The target was ribosomal silencing factor RsfS: MLRIGTIAADYKAIDLRAYDVRDLTLIADSFVICSAASEPQFKAIANGIRDRMKKAGVRLLRSEGEPRGGWRVLDYGIVIVHIFREEARAFYDLDGLWGDAPAIDLGSSEKPER

The starting minibinder was: SRKEEIRRLRDEIVIYLQELPRFGREGELPQRLGALSREFHKIFKKDPEKARELLEEMEKIVKELEQ

This is the structural model for those sequences.
């Protein structure tokens, strides 16, 4: 989880948020949600996470997203990553789903991959 | 119980949100999906019966988009 957050930050992701959802859903342990200000940045974040997680030996279970839709999902099992163009993030408001979730400090000492 | 239904609703919308990105935002049906999602997030803890209705409507729209 912290590795994904670090990668997104390296690509200058905007409003990068991580939520601990272990007590709220059975689907995953954490969600990472972030935004991009431009189409090139959006693609760079998505590709950067995928490439660097593959290099780290972490298997991508599934990916979804229409290329021009401004929303990409990367499913790593215990971590699910949502990457948005800014307007799409407001449109779907996924952060609202996790309003009661503990935020994960992306500068913390916790370093589980995934 | 009410807590269990809220958790089931959250599990269901989480699964759904992994599929929605493939439909984009253009057109009446994708626009309705976005609106339903936003409403769901606002009310699912305080009105789980309405949240269930919103999910059912989203499912109908997704099925239509898949055709």
């Amino acid at each position: 989880m912290l590795r994904i957050g670090t990668i997104a930050a390296d690509y200058k992701a905007i409003d990068l948020r991580a939520y601990d959802v272990r007590d709220l859903t059975l689907i995953a342990d954490s969600f990472v949600i972030c935004s991009a200000a431009s189409e090139p940045q959006f693609k760079a974040i998505a590709n950067g996470i995928r490439d660097r997680m593959k290099k780290a030996g972490v298997r991508l279970l599934r990916s979804e997203g229409e290329p021009r839709g401004g929303w990409r999902v990367l499913d790593y099992g215990i971590v699910i990553v949502h990457i948005f163009r800014e307007e799409a993030r407001a449109f779907y408001d996924l952060d609202g789903l996790w309003g009661d979730a503990p935020a994960i400090d992306l500068g913390s000492s916790e370093k589980p991959e995934r | 119980s009410r807590k269990e239904e809220i958790r089931r609703l959250r599990d269901e919308i989480v699964i759904y949100l992994q599929e929605l990105p493939r439909f984009g935002r253009e057109g009446e049906l994708p626009q309705r999906l976005g609106a339903l999602s936003r409403e769901f997030h606002k009310i699912f803890k305080k009105d789980p019966e309405k949240a269930r209705e919103l999910l059912e409507e989203m499912e109908k729209i997704v099925k239509e988009l898949e055709q």

Every structure and outcome here reflects a computational model's view of the interface, not a laboratory measurement.

Binding was evaluated for the binder changes Arg25Ile/Leu33Ala, which were predicted to help. In the binder's loop, Arg25 had rested against target Ala88, Phe91 and Tyr92. Isoleucine kept Ala88 and reached target Trp71, perhaps suiting this aromatic patch better than a charged side chain, while Ala33 in the binder's second helix only grazed target Tyr92. The pair became the reference.

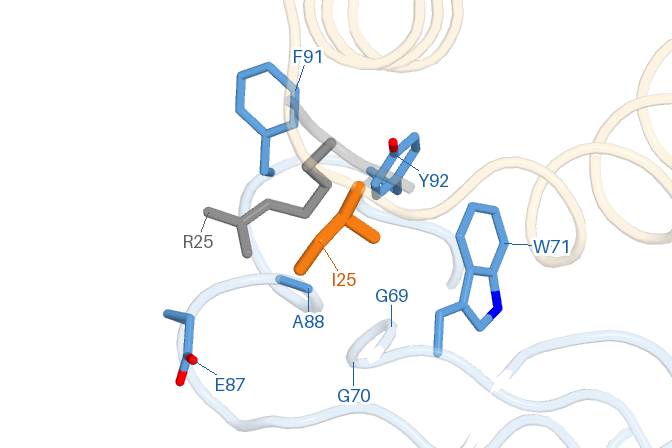
Arg25Ile near target Trp71, Ala88 and Tyr92, with the old side chain gray, the new one orange and target residues blue. Throughout, dashed lines are the polar contacts of just the one model drawn; some don't hold up in repeat predictions, and the text doesn't count them.

For Glu19Lys/Ile25Val, the predicted verdict was neutral. Binder position 19 only brushed target Arg62 with either charge, and valine preserved the loop's nonpolar contacts while adding target Tyr92. The reference stayed.

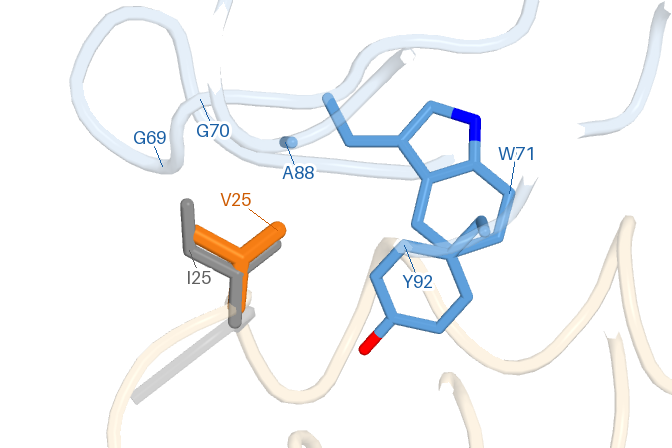
Ile25Val beside target Trp71, Ala88 and Tyr92.

Variant Arg7Tyr/Pro21Leu, modelled against the target, showed a large loss in affinity. Both first-helix positions switched partners: residue 7 moved from target Leu26 to Leu24, and residue 21 traded target Glu64 and Val73 for Tyr92. Binder Val14 also lost target Ile27 and Phe31, suggesting that the helix sat less snugly.

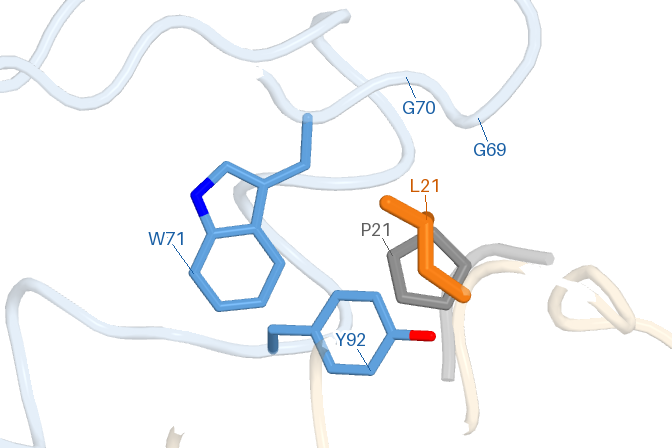
Pro21Leu near target Trp71 and Tyr92, with the old binder laid onto the new pose.

Evaluated together, Val14Met/Leu20Arg/Gln31Phe/Arg38Glu badly hurt predicted binding. The binder could not be placed reliably, so its new contacts are unknown. The old side chains had touched target Ile27, Phe31, Trp71, Phe91 and Trp98, a greasy surface that may have accommodated the replacements poorly.

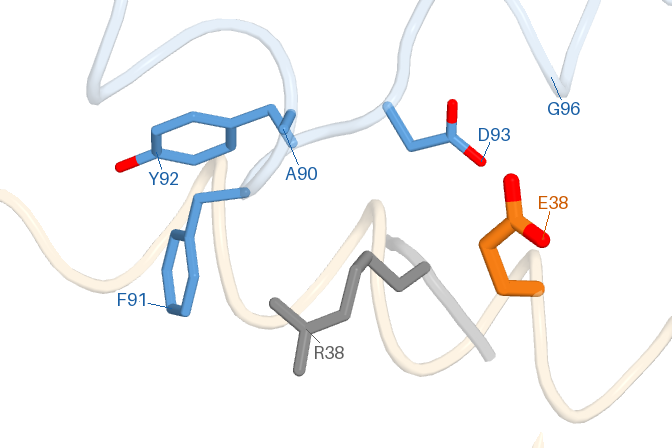
Arg38Glu near target Phe91 and Asp93, with the variant laid onto the earlier pose.

Looking at Ile15Tyr/Glu19Lys/Pro21Gly/Arg38Ser, the computed verdict was strongly unfavorable. Tyrosine gave up target Ile27, serine let go of target Phe91 and Asp93, and glycine kept little of proline's packing on target Trp71. Lost contact surface is a plausible cause, though no single change can be blamed.

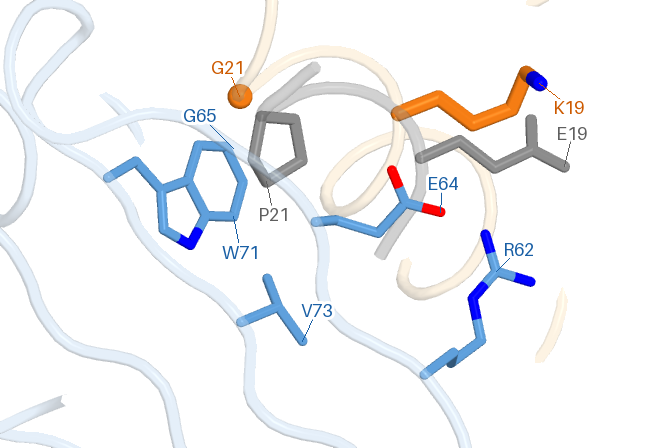
Pro21Gly and Glu19Lys near target Arg62, Glu64 and Trp71.

Variant Ala33Tyr/Phe40Gln/His41Tyr/Lys45Arg brought a steep drop in predicted affinity. In the binder's second helix, His41 had hydrogen bonded to the backbone of target Tyr92 and Asp93. Its replacement packed nearby without those bonds, and glutamine lost a light touch on target Leu97. The arginine's new bonds to the backbone of target Gly96 and Leu97 apparently could not compensate.

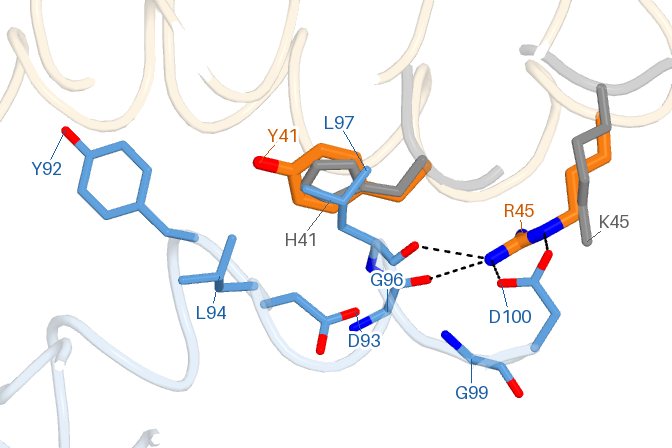
His41Tyr and Lys45Arg beside target Asp93, Gly96, Leu97 and Asp100.

Next came Val14Phe/Arg22Glu/His41Asn, which helped predicted binding. Valine, in the first helix, had touched target Ile27, Phe31 and Trp98. Phenylalanine kept these and reached Trp71, His82, Leu94 and Leu97, seemingly filling a hydrophobic pocket more completely. Asparagine hydrogen bonded to target Asp93 at both backbone and side chain, and glutamate settled against target Glu66. All three changes entered the reference and share the credit.

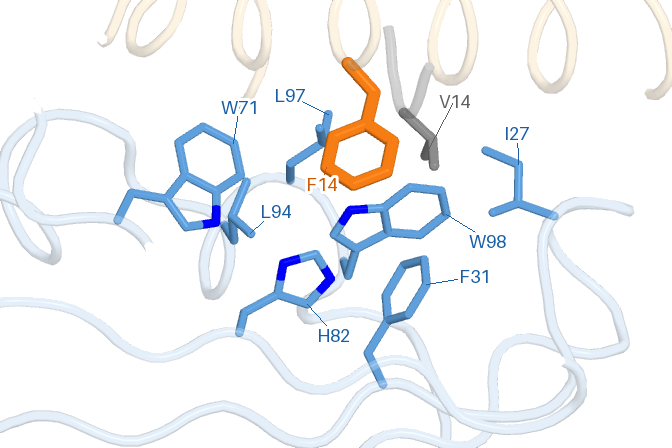
Val14Phe among target Ile27, Phe31, Trp71, His82, Leu94, Leu97 and Trp98.

The predicted verdict on Leu17Arg/Phe40Trp was very unfavorable. Arginine abandoned leucine's contact with target Trp71 for a backbone hydrogen bond to target Tyr92, bringing charge into nonpolar surroundings, probably at a cost. Tryptophan merely skimmed target Leu97, which also lost its contacts with binder Ile13 and Phe44.

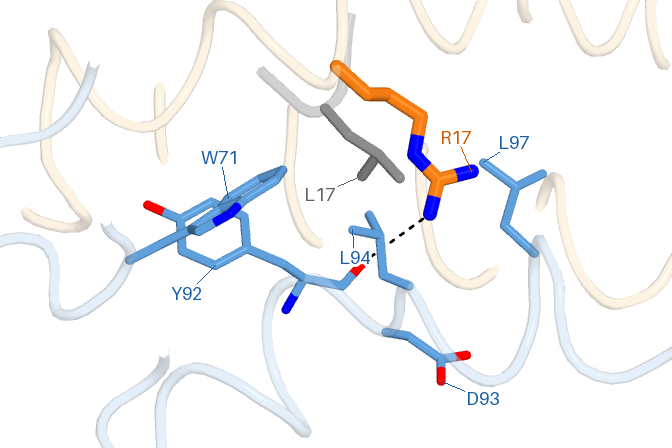
Leu17Arg near target Trp71, Tyr92 and Leu97.

Variant Arg10Phe/Pro21Gln/Ser37Trp/Phe44Tyr suffered a large loss in computed affinity. Binder Arg10's salt bridge to target Asp100 vanished, and position 21 left target Trp71 and Tyr92. The binder shifted, with the new phenylalanine touching the pocket already used by binder Phe14, so the two rings may have competed.

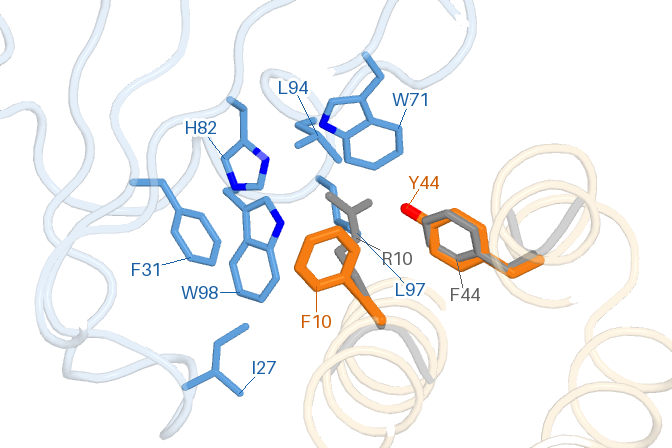
Arg10Phe and Phe44Tyr near target Phe31, Leu97 and Trp98, with the old binder laid onto the new pose.

Binding was computed for Phe14Ile/Leu17Met, which hurt it severely. Isoleucine fell short of target Trp71, His82 and Leu94, although methionine kept Trp71 and picked up Leu94. The pocket seems to reward the reach of an aromatic ring beyond hydrophobicity alone, but the methionine may also have contributed.

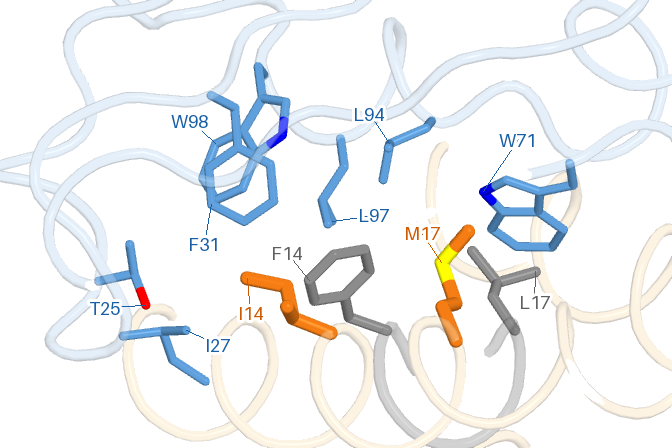
Phe14Ile and Leu17Met among target Phe31, Trp71, Leu94 and Trp98.

For Arg10Gln/Asp11Tyr/Ile25Phe, the modelled verdict was heavily unfavorable. Glutamine lost the salt bridge to target Asp100, tyrosine lost aspartate's hydrogen bond to target Thr25, and binder Phe14 parted from target Trp71. The loop's new phenylalanine spread onto target Gly69, Glu87 and Ala88, but that wider footprint did not rescue the variant.

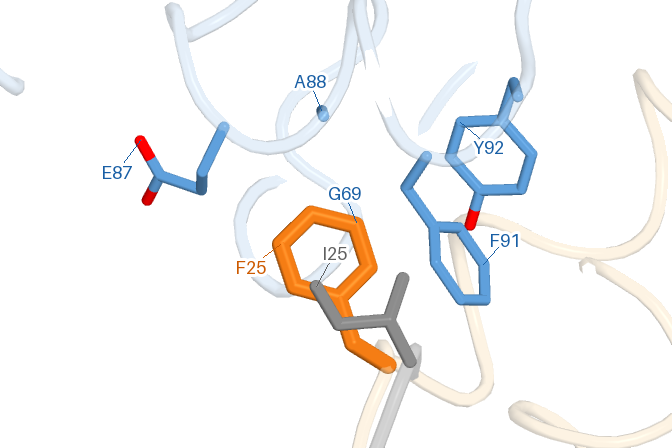
Ile25Phe beside target Glu87, Ala88, Phe91 and Tyr92.

Variant Arg7Glu/Arg10Val/Asp11Glu/Glu22Asp showed a sharp fall in predicted affinity, and no dependable bound arrangement emerged. Both arginines had lain against target Leu24, and binder Arg10 had paired with target Asp100. Making this helix more negative near target Asp23 and Asp100 could have caused repulsion.

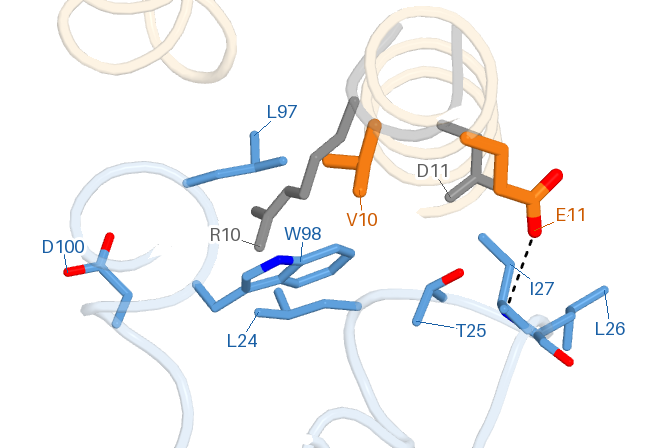
Arg10Val and Asp11Glu near target Leu24, Thr25 and Asp100.

When Asp11Leu/Pro21Ala/Lys50Arg/Glu59Lys was evaluated, predicted binding improved. Alanine kept proline's contacts with target Trp71 and Tyr92 and generally suits a helix better. Leucine surrendered the bond to target Thr25, while binder Arg7 and Arg10 gained bonds to the backbone of target Asp23 and Leu97, respectively. The third-helix changes, at 50 and 59, made no lasting contact. The contacts leave the cause uncertain, and all four changes joined the reference.

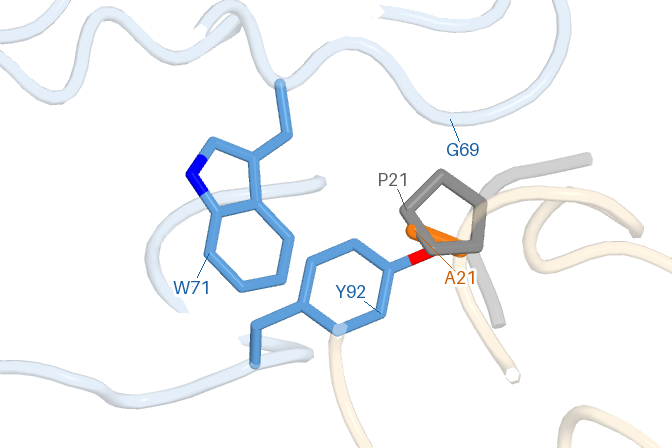
Pro21Ala beside target Gly69, Trp71 and Tyr92.

Looking at Gln18Lys/Lys46Thr/Ile61Ala, the predicted verdict was neutral. Binder Lys18 stayed on target Trp71 and added a salt bridge to target Glu64, while the other two positions remained off the interface. Such charge pairs often gain little because water competes for both partners. The reference was kept.

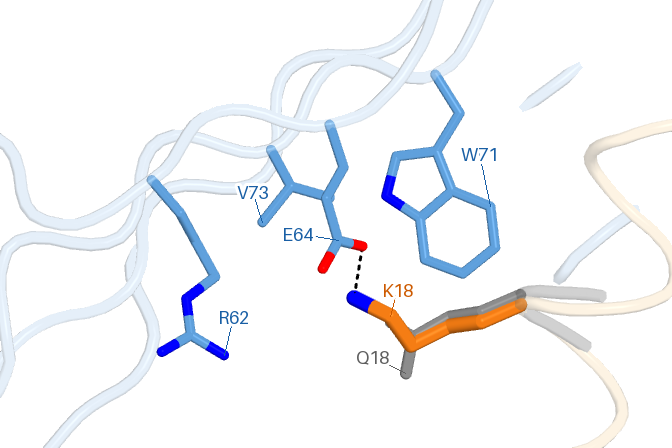
Gln18Lys near target Glu64 and Trp71.

Variant Phe14Leu/Glu22His/Gly34Met gave a large loss in modelled affinity. Leucine no longer reached target Ile27, His82, Leu97 or Trp98, again suggesting an underfilled pocket. Position 22 lost target Glu66 and Arg68, and binder Asn41 lost its bonds to target Asp93, even as methionine found target Phe91 and Tyr92.

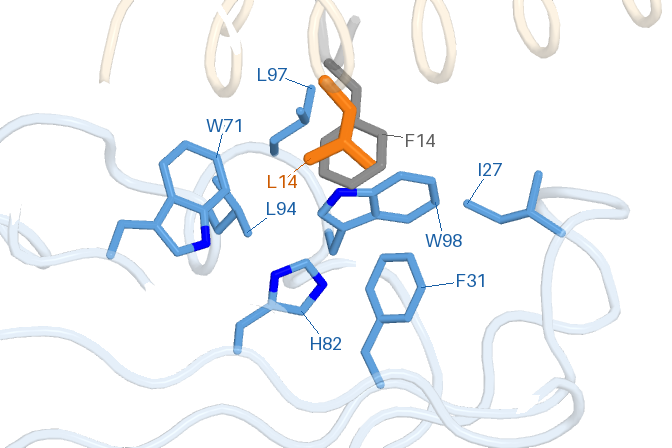
Phe14Leu among target Phe31, Trp71, His82 and Leu94.

Binding was evaluated for Glu22Lys/Ile25Glu/Arg38Tyr, which was predicted neither to help nor to hurt. Lysine loosened the contact with target Glu66, and tyrosine dropped arginine's bond to the backbone of target Phe91. The loop's glutamate still lay against target Phe91 and Tyr92 and hydrogen bonded to the latter, possibly offsetting those losses. These changes were not carried forward.

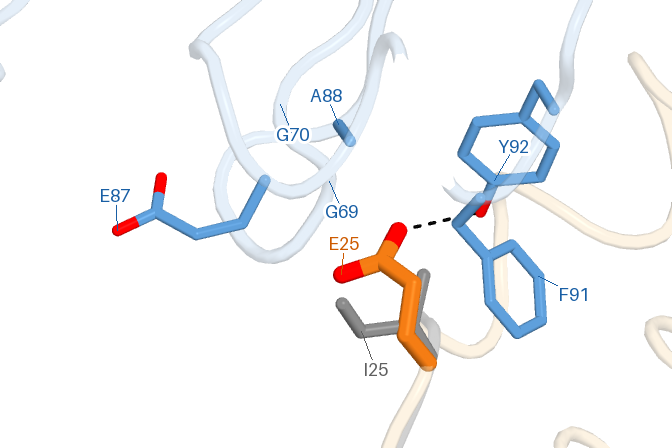
Ile25Glu beside target Glu87, Phe91 and Tyr92.

The best design was therefore the reference established by Asp11Leu/Pro21Ala/Lys50Arg/Glu59Lys, which also carried Arg25Ile/Leu33Ala and Val14Phe/Arg22Glu/His41Asn. It had a confidently modelled interface and was predicted to bind far better than the start.

Its sequence was: SRKEEIRRLRLEIFIYLQELAEFGIEGELPQRAGALSREFNKIFKKDPERARELLEEMKKIVKELEQ

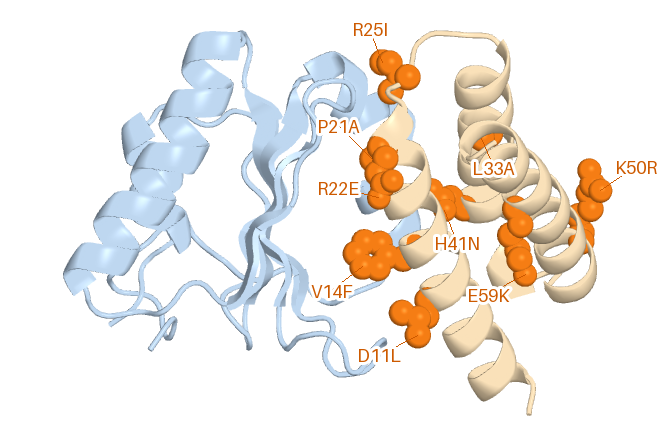
The final complex, with the target pale blue, the binder pale orange and side chains that differ from the start as orange spheres.

The predictions favor a binder that fills the RsfS pocket lined by Ile27, Phe31, Trp71, His82, Leu94, Leu97 and Trp98 with phenylalanine at position 14. Around it, they favor nonpolar binder residues: Leu17, Leu20 and a compact Ala21 over target Trp71 and Tyr92, and Ile13 and Phe44 on target Leu97. Polar contacts complete the interface, with binder Arg10 and Lys45 pairing with target Asp100 and binder Asn41 bonding to target Asp93. Binder positions 18, 22, 25 and 38 also touch the target but tolerated some alternatives.

Because changes always came in groups, the cautions are inferences. The predictions argue against shrinking binder Phe14, replacing Arg10, putting charge at 17 or 20, or adding bulk at 21 or 41. Extra contacts elsewhere did not rescue variants that made those changes.